The target is a helix-hairpin-helix protein from the Terrabacteria group.

Target sequence: MVRCGEAAVRILVGMGEKELPRTSRPAESALRAVGVTDLVELAKWTRADLAALHGVGPKAIRILGEALSAAGLAFSGE

Starting nanobody, numbered sequentially along the chain: QVQLQESGGGLVQPGGSLRLSCAASGFTFSNYIMSWVRQAPGEGREWVSDIMPSGNITFYADSVKGRFTIARDNVKNTLYLLMDSLKSDDTAVYYCARRDSPWDVGDLSGIDHWGQGTQVTVSS

In silico complex, binder last:
Amino acid sequence: MVRCGEAAVRILVGMGEKELPRTSRPAESALRAVGVTDLVELAKWTRADLAALHGVGPKAIRILGEALSAAGLAFSGE
Amino acid sequence: QVQLQESGGGLVQPGGSLRLSCAASGFTFSNYIMSWVRQAPGEGREWVSDIMPSGNITFYADSVKGRFTIARDNVKNTLYLLMDSLKSDDTAVYYCARRDSPWDVGDLSGIDHWGQGTQVTVSS
């Protein structure tokens, strides 16, 4: 449970804006298994490294890349 | 044909350091997750570390975390294991291994090729 104060509300809104987009059950499972739970953690990965994960295909990577860009982030090395 | 050849093993005192190397050939090294796995005398094989194709993301067994560093050079097609603060429990044959898809962190079942191994002995 995240704390609910005025500062905590702003942190929660910011965290919501950094949430992973929906992709697919296999891709979501793979990302969770390697500790990627938000866009900040995702940005540490290259496209090539993500493609090596079972369940993470080209469509999922495209969706994730679009979400990173929308949040002002990019995959590592981009 | 896939070939993995380890080197750099040897005898070292407790607290010492070693650097293992694994020369890879016969495949596009930079496309594969690579692993180190070890086998102590009379024991089964124990996963040590994984490194993602880019070299940017690494995973370690709890028993070696903070002491061992996995690295790769995708230009030279070489995998490394830098071992610091060695203990007697680290005595084992160390294998370079290639993973295929699908991959789960630490799972030995995803390994499709093994090197011949290099002996590391930690003894006072």

All structures and binding effects described here are computed predictions, not experimental measurements.

## F59->R

Q: Would F59->R, in the binder's CDR2, disrupt binding to the target?

A: Yes, binding is predicted to suffer. F59 rests against target V34 and W45, whereas the arginine mutant cannot be placed reliably. A charged side chain probably suits this hydrophobic patch poorly. The starting design remains the parent sequence.

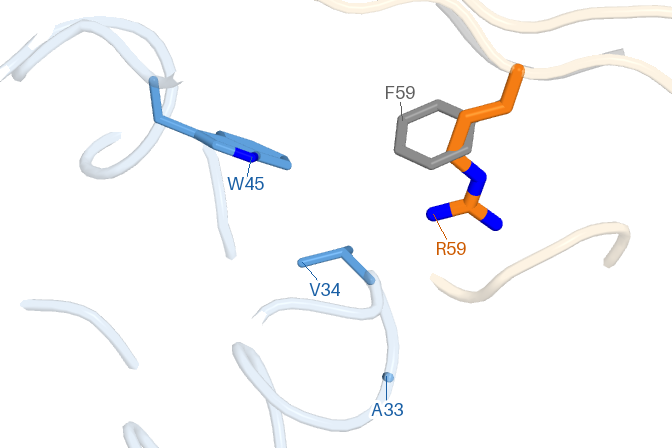
F59->R near target A33, V34 and W45, with the old side chain gray, the new one orange and target residues blue. Each close-up shows one of several predicted models, with close polar atoms joined by dashes; the description keeps to bonds found in a majority of the models.

## W103->Y

Q: Does the CDR3 mutant W103->Y outperform the parent sequence at binding?

A: Yes, it is predicted to outperform, and the mutation is kept. Tryptophan touches target V34 and L53, while tyrosine touches only L53. The smaller ring may be easier to accommodate, though the contacts alone do not explain the gain.

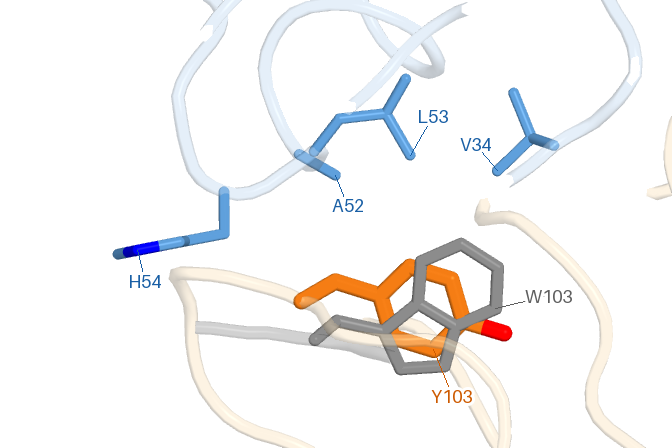
W103->Y near target V34, A52, L53 and H54.

## P102->Y

Q: Is the effect of P102->Y, in CDR3, on affinity positive, negative, or null?

A: Positive, as modelled. Proline leans on target H54. Tyrosine reaches target V34 and L53 and forms a backbone-to-backbone hydrogen bond with H54, which binder Y103 now also touches. The ring probably covers more hydrophobic surface, and removing proline may free the backbone to pair with the target. Y102 joins the parent sequence.

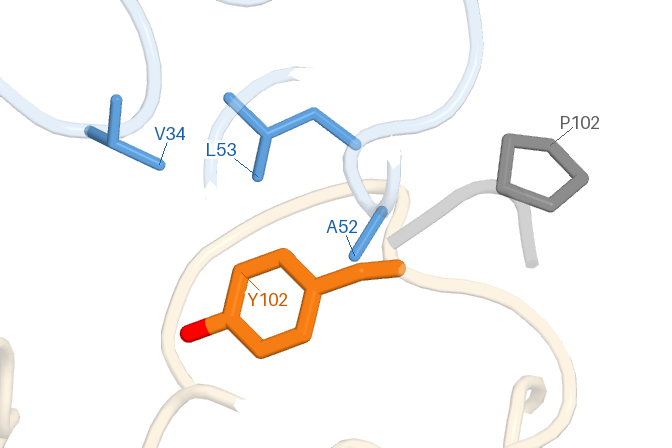
P102->Y near target V34, A52 and L53, with the old binder laid onto the new pose.

## S54->N

Q: Is binding to the target enhanced by the CDR2 mutant S54->N?

A: No, predicted binding is greatly diminished. Serine hydrogen-bonds to target D49 through both backbone and side chain. Asparagine keeps only the backbone bond and meets target T46, suggesting that a larger residue fits awkwardly here. S54 stays.

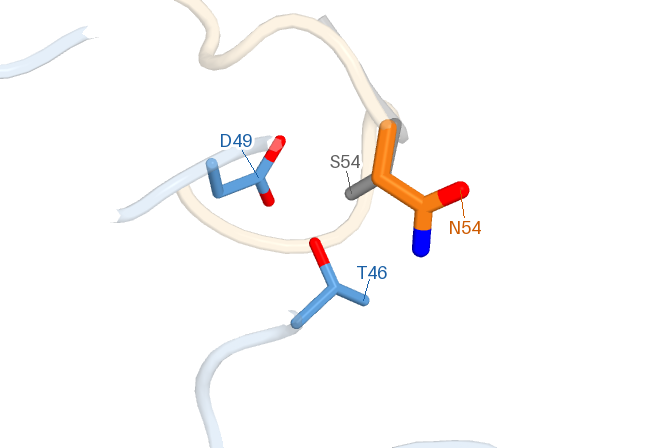
S54->N near target T46 and D49.

## D100->N

Q: Would D100->N, in CDR3, disrupt binding to the target?

A: No, modelled binding looks undisturbed. Neither residue makes a lasting contact with the target, which may be why removing the charge matters little. The parent sequence keeps D100.

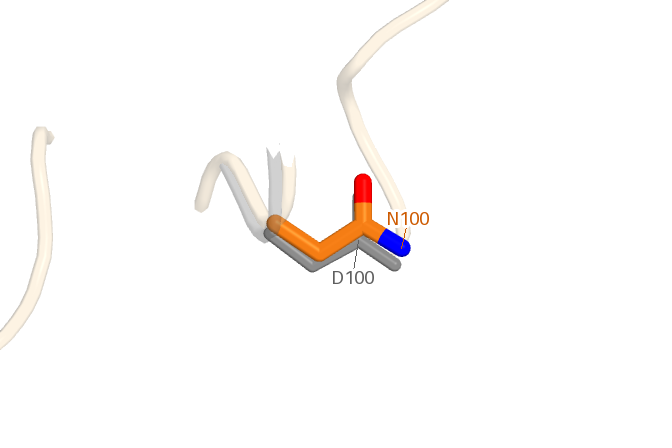
D100->N, with no target residue close enough to be drawn.

## P53->H

Q: Does the CDR2 mutant P53->H outperform the parent sequence at binding?

A: No, it is predicted to underperform and is set aside. Proline sits against target D49 and A52, while histidine hydrogen-bonds to D49 through backbone and side chain. Elsewhere, binder N56 and Y103 gain hydrogen bonds to target S76 and A52, respectively. However, binder I33 leaves target A52, and Y102 shifts its packing from target V34 and L53 to H54. The new polar contacts apparently do not repay the lost hydrophobic ones.

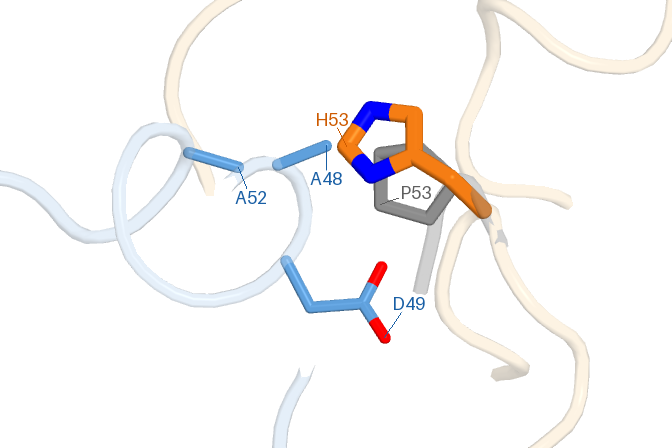
P53->H near target A48, D49 and A52.

## M52->N

Q: Is the effect of M52->N, in CDR2, on affinity positive, negative, or null?

A: Strongly negative in the prediction. Methionine lies against target W45 and D49, and the mutant has no dependable bound structure. Short, polar asparagine probably cannot replace a long, nonpolar chain beside the tryptophan ring. M52 stays.

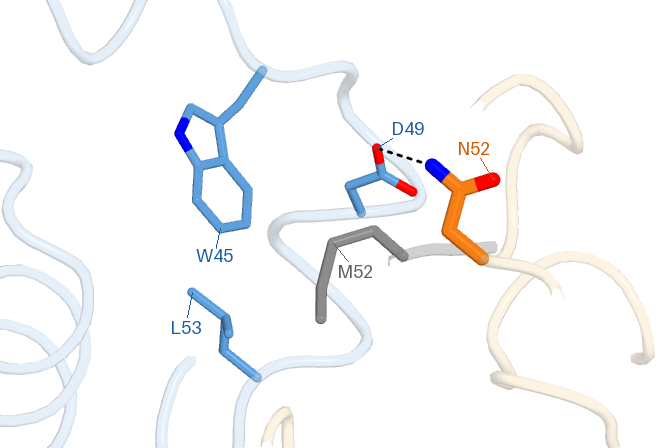
M52->N near target W45, D49 and L53.

## P53->L

Q: Is binding to the target enhanced by the CDR2 mutant P53->L?

A: Yes, predicted binding is enhanced. Leucine trades proline's contacts with target D49 and A52 for packing against A48 and a backbone hydrogen bond to D49. It plausibly helps by offering the backbone NH that proline lacks while staying nonpolar. The mutation is carried forward.

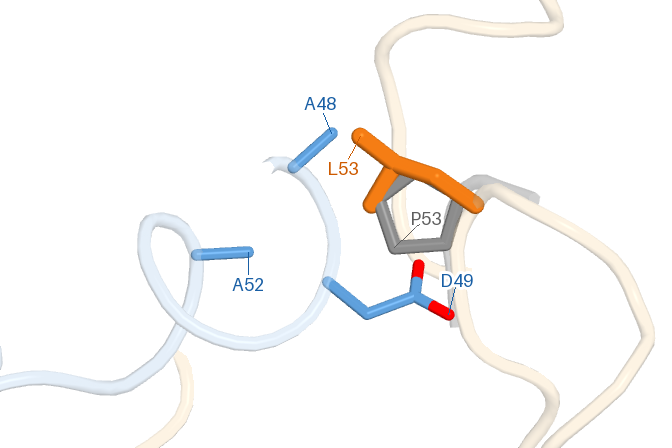
P53->L near target A48, D49 and A52.

## V105->L

Q: Would V105->L, in CDR3, disrupt binding to the target?

A: Yes, binding is expected to weaken. In the parent sequence, valine rests on target V34, but leucine only grazes target V34 and L53. Although binder L53 gains target A52, Y102 loses target L53 and its hydrogen bond to H54, and Y103 also leaves H54. The longer side chain may push CDR3 out of place. V105 stays.

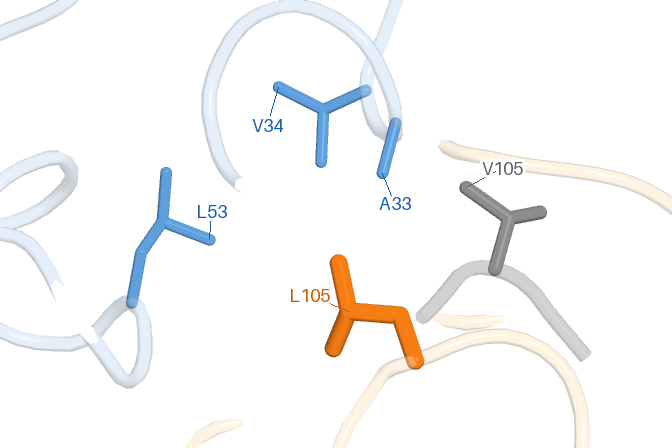
V105->L near target A33, V34 and L53.

## Y102->V

Q: Does the CDR3 mutant Y102->V outperform the parent sequence at binding?

A: No, it underperforms as modelled. Valine touches target H54 but lacks tyrosine's backbone bond there and its reach to target V34 and L53. Binder Y103 swaps its H54 contact for a backbone bond with target A52, and V105 loses V34. Valine seems too short to span this patch, so Y102 stays.

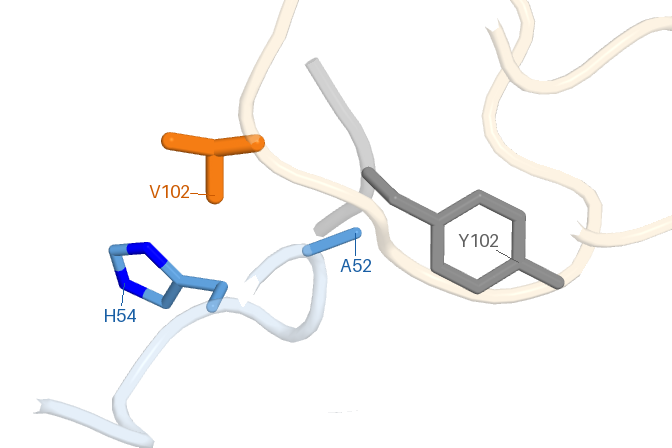
Y102->V near target A52 and H54, with the old binder laid onto the new pose.

## S54->Y

Q: Is the effect of S54->Y, in CDR2, on affinity positive, negative, or null?

A: Negative, by a large predicted margin. Tyrosine meets target T46 and loses both of serine's hydrogen bonds to D49. Binder L53 settles against D49, while I57 leaves target K44. As with asparagine, crowding is a likely cause. The mutation is dropped.

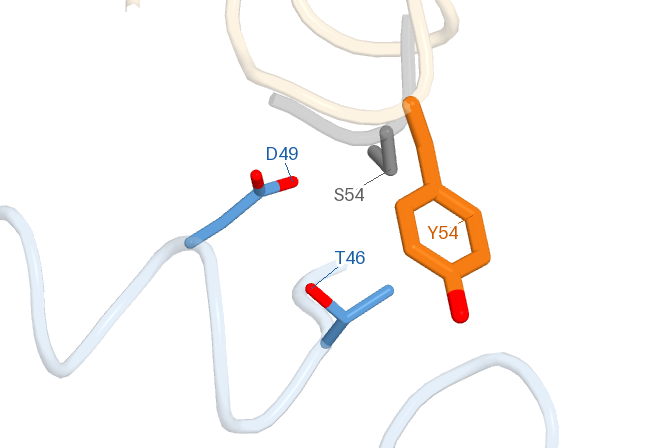
S54->Y near target T46 and D49.

## L53->T

Q: Is binding to the target enhanced by L53->T in the binder's CDR2?

A: No, computed binding is sharply diminished. Threonine gives up target A48, keeps the backbone bond to D49, and adds packing and a side-chain hydrogen bond there. Binder S54 loses both its bonds to D49, and I33 leaves target A52. New contacts from binder Y103 to target A52, L53 and H54 apparently cannot offset these losses. Leucine stays.

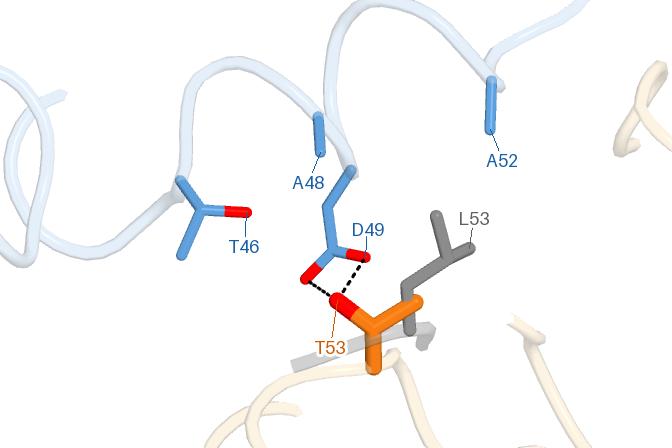
Binder L53->T near target T46, A48, D49 and A52.

## Y103->I

Q: Would Y103->I, in CDR3, disrupt binding to the target?

A: No, predicted binding looks about the same. Both side chains lie against target H54, suggesting that this contact needs neither an aromatic ring nor a hydroxyl. The parent sequence retains Y103.

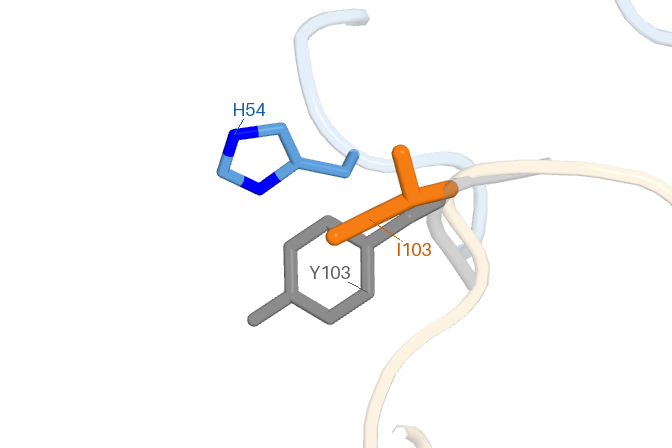
Y103->I near target H54.

## F59->K

Q: Does the CDR2 mutant F59->K outperform the parent sequence at binding?

A: No, it is expected to underperform. Lysine still touches target V34 and adds a hydrogen bond to its backbone, but loses phenylalanine's contact with target W45. Binder V105 also parts from V34. Together with the arginine mutant, this suggests that the patch prefers a nonpolar ring to a positive charge. F59 stays.

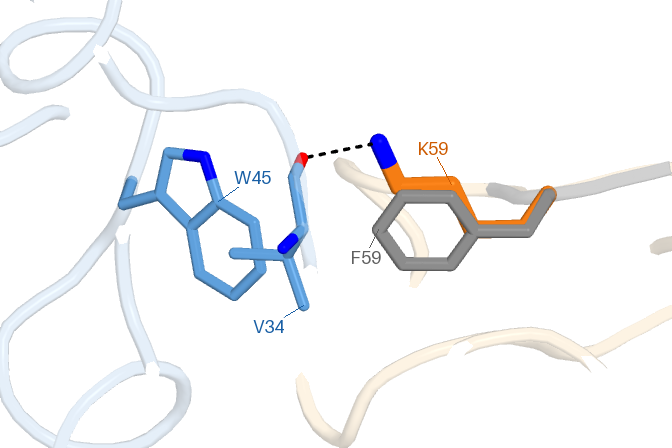
F59->K near target V34 and W45.

## S54->G

Q: Is the effect of S54->G, in CDR2, on affinity positive, negative, or null?

A: Essentially null in the prediction. Glycine only brushes target D49, losing both hydrogen bonds, while binder D104 gains target A33 and I57 loses target K44. Given the asparagine and tyrosine results, small size may matter more here than the bonds themselves. The parent sequence keeps S54.

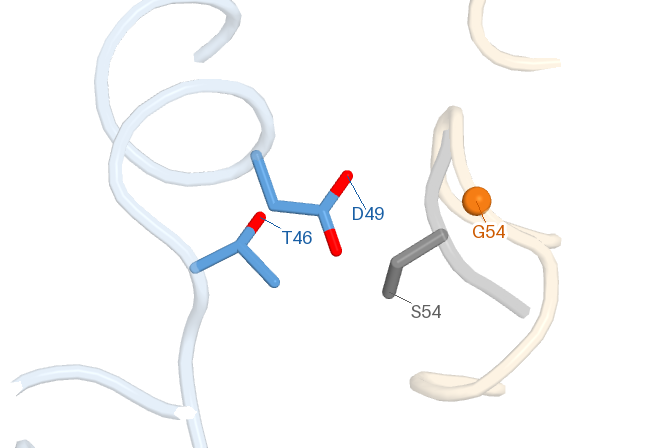
S54->G near target T46 and D49.

## V105->A

Q: Is binding to the target enhanced by the CDR3 mutant V105->A?

A: No, modelled binding is diminished. Valine reaches target V34, whereas alanine makes no persistent contact. Since leucine also falls short of the parent sequence, valine's intermediate size seems to suit this spot, and it stays.

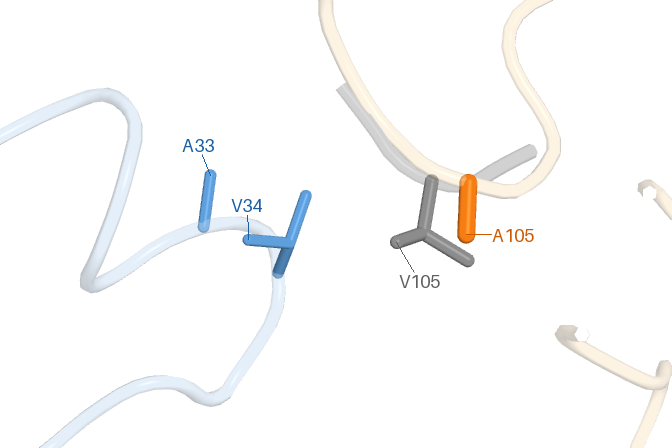
V105->A near target A33 and V34.

## L53->N

Q: Would L53->N, in the binder's CDR2, disrupt binding to the target?

A: Yes, severe disruption is predicted. Asparagine preserves the backbone hydrogen bond to target D49 but loses leucine's packing against A48. Like histidine and threonine, it is polar, which points to a preference for nonpolar side chains here. The mutation is not kept.

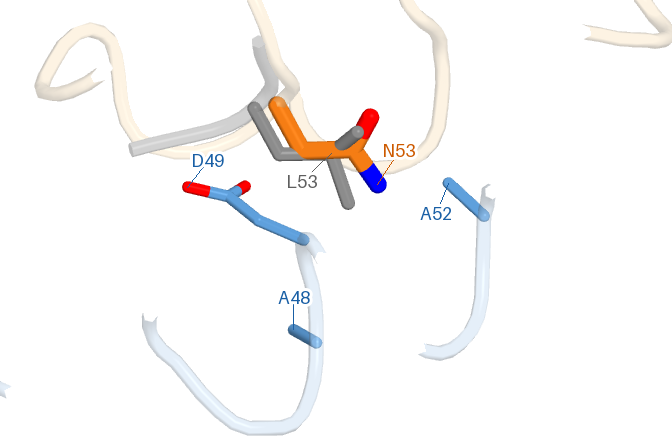
Binder L53->N near target A48, D49 and A52.

## The resulting design

Q: Which design comes out best?

A: The one combining P53->L, P102->Y and W103->Y. It is predicted to bind far better than the starting nanobody, and its interface is modelled with confidence.

Final sequence: QVQLQESGGGLVQPGGSLRLSCAASGFTFSNYIMSWVRQAPGEGREWVSDIMLSGNITFYADSVKGRFTIARDNVKNTLYLLMDSLKSDDTAVYYCARRDSYYDVGDLSGIDHWGQGTQVTVSS

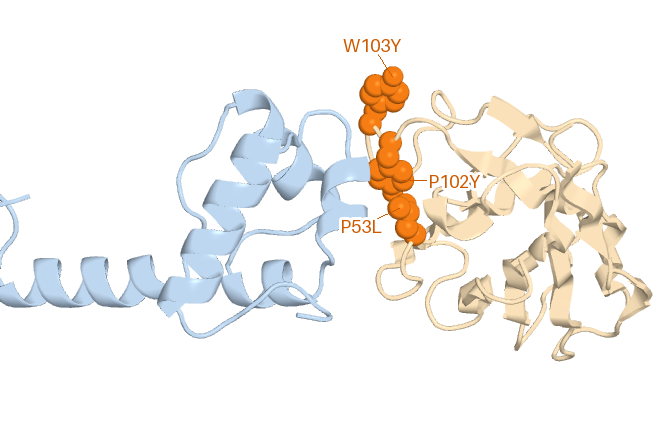
The whole final complex, with the target pale blue, the binder pale orange and the side chains that differ from the start as orange spheres.

Q: What does this target want from a binder?

A: The predictions favor nonpolar packing around a few hydrogen bonds. In CDR2, they favor M52 and F59 against target W45, a leucine at 53 that touches target A48 while its backbone bonds to D49, and a small serine or glycine at 54. Binder I33 and I57 add packing, but neither is tested by mutation.

In CDR3, they favor a tyrosine at 102 that covers target V34 and L53 and pairs its backbone with H54, along with a valine at 105 against V34. Position 103 accepts tyrosine or isoleucine, with tyrosine preferred to tryptophan.

The predictions argue against asparagine at binder position 52, polar residues at 53, larger residues at 54, positive charge at 59, proline or valine at 102, and either alanine or leucine at 105. They also caution against gaining a hydrogen bond at the cost of hydrophobic packing.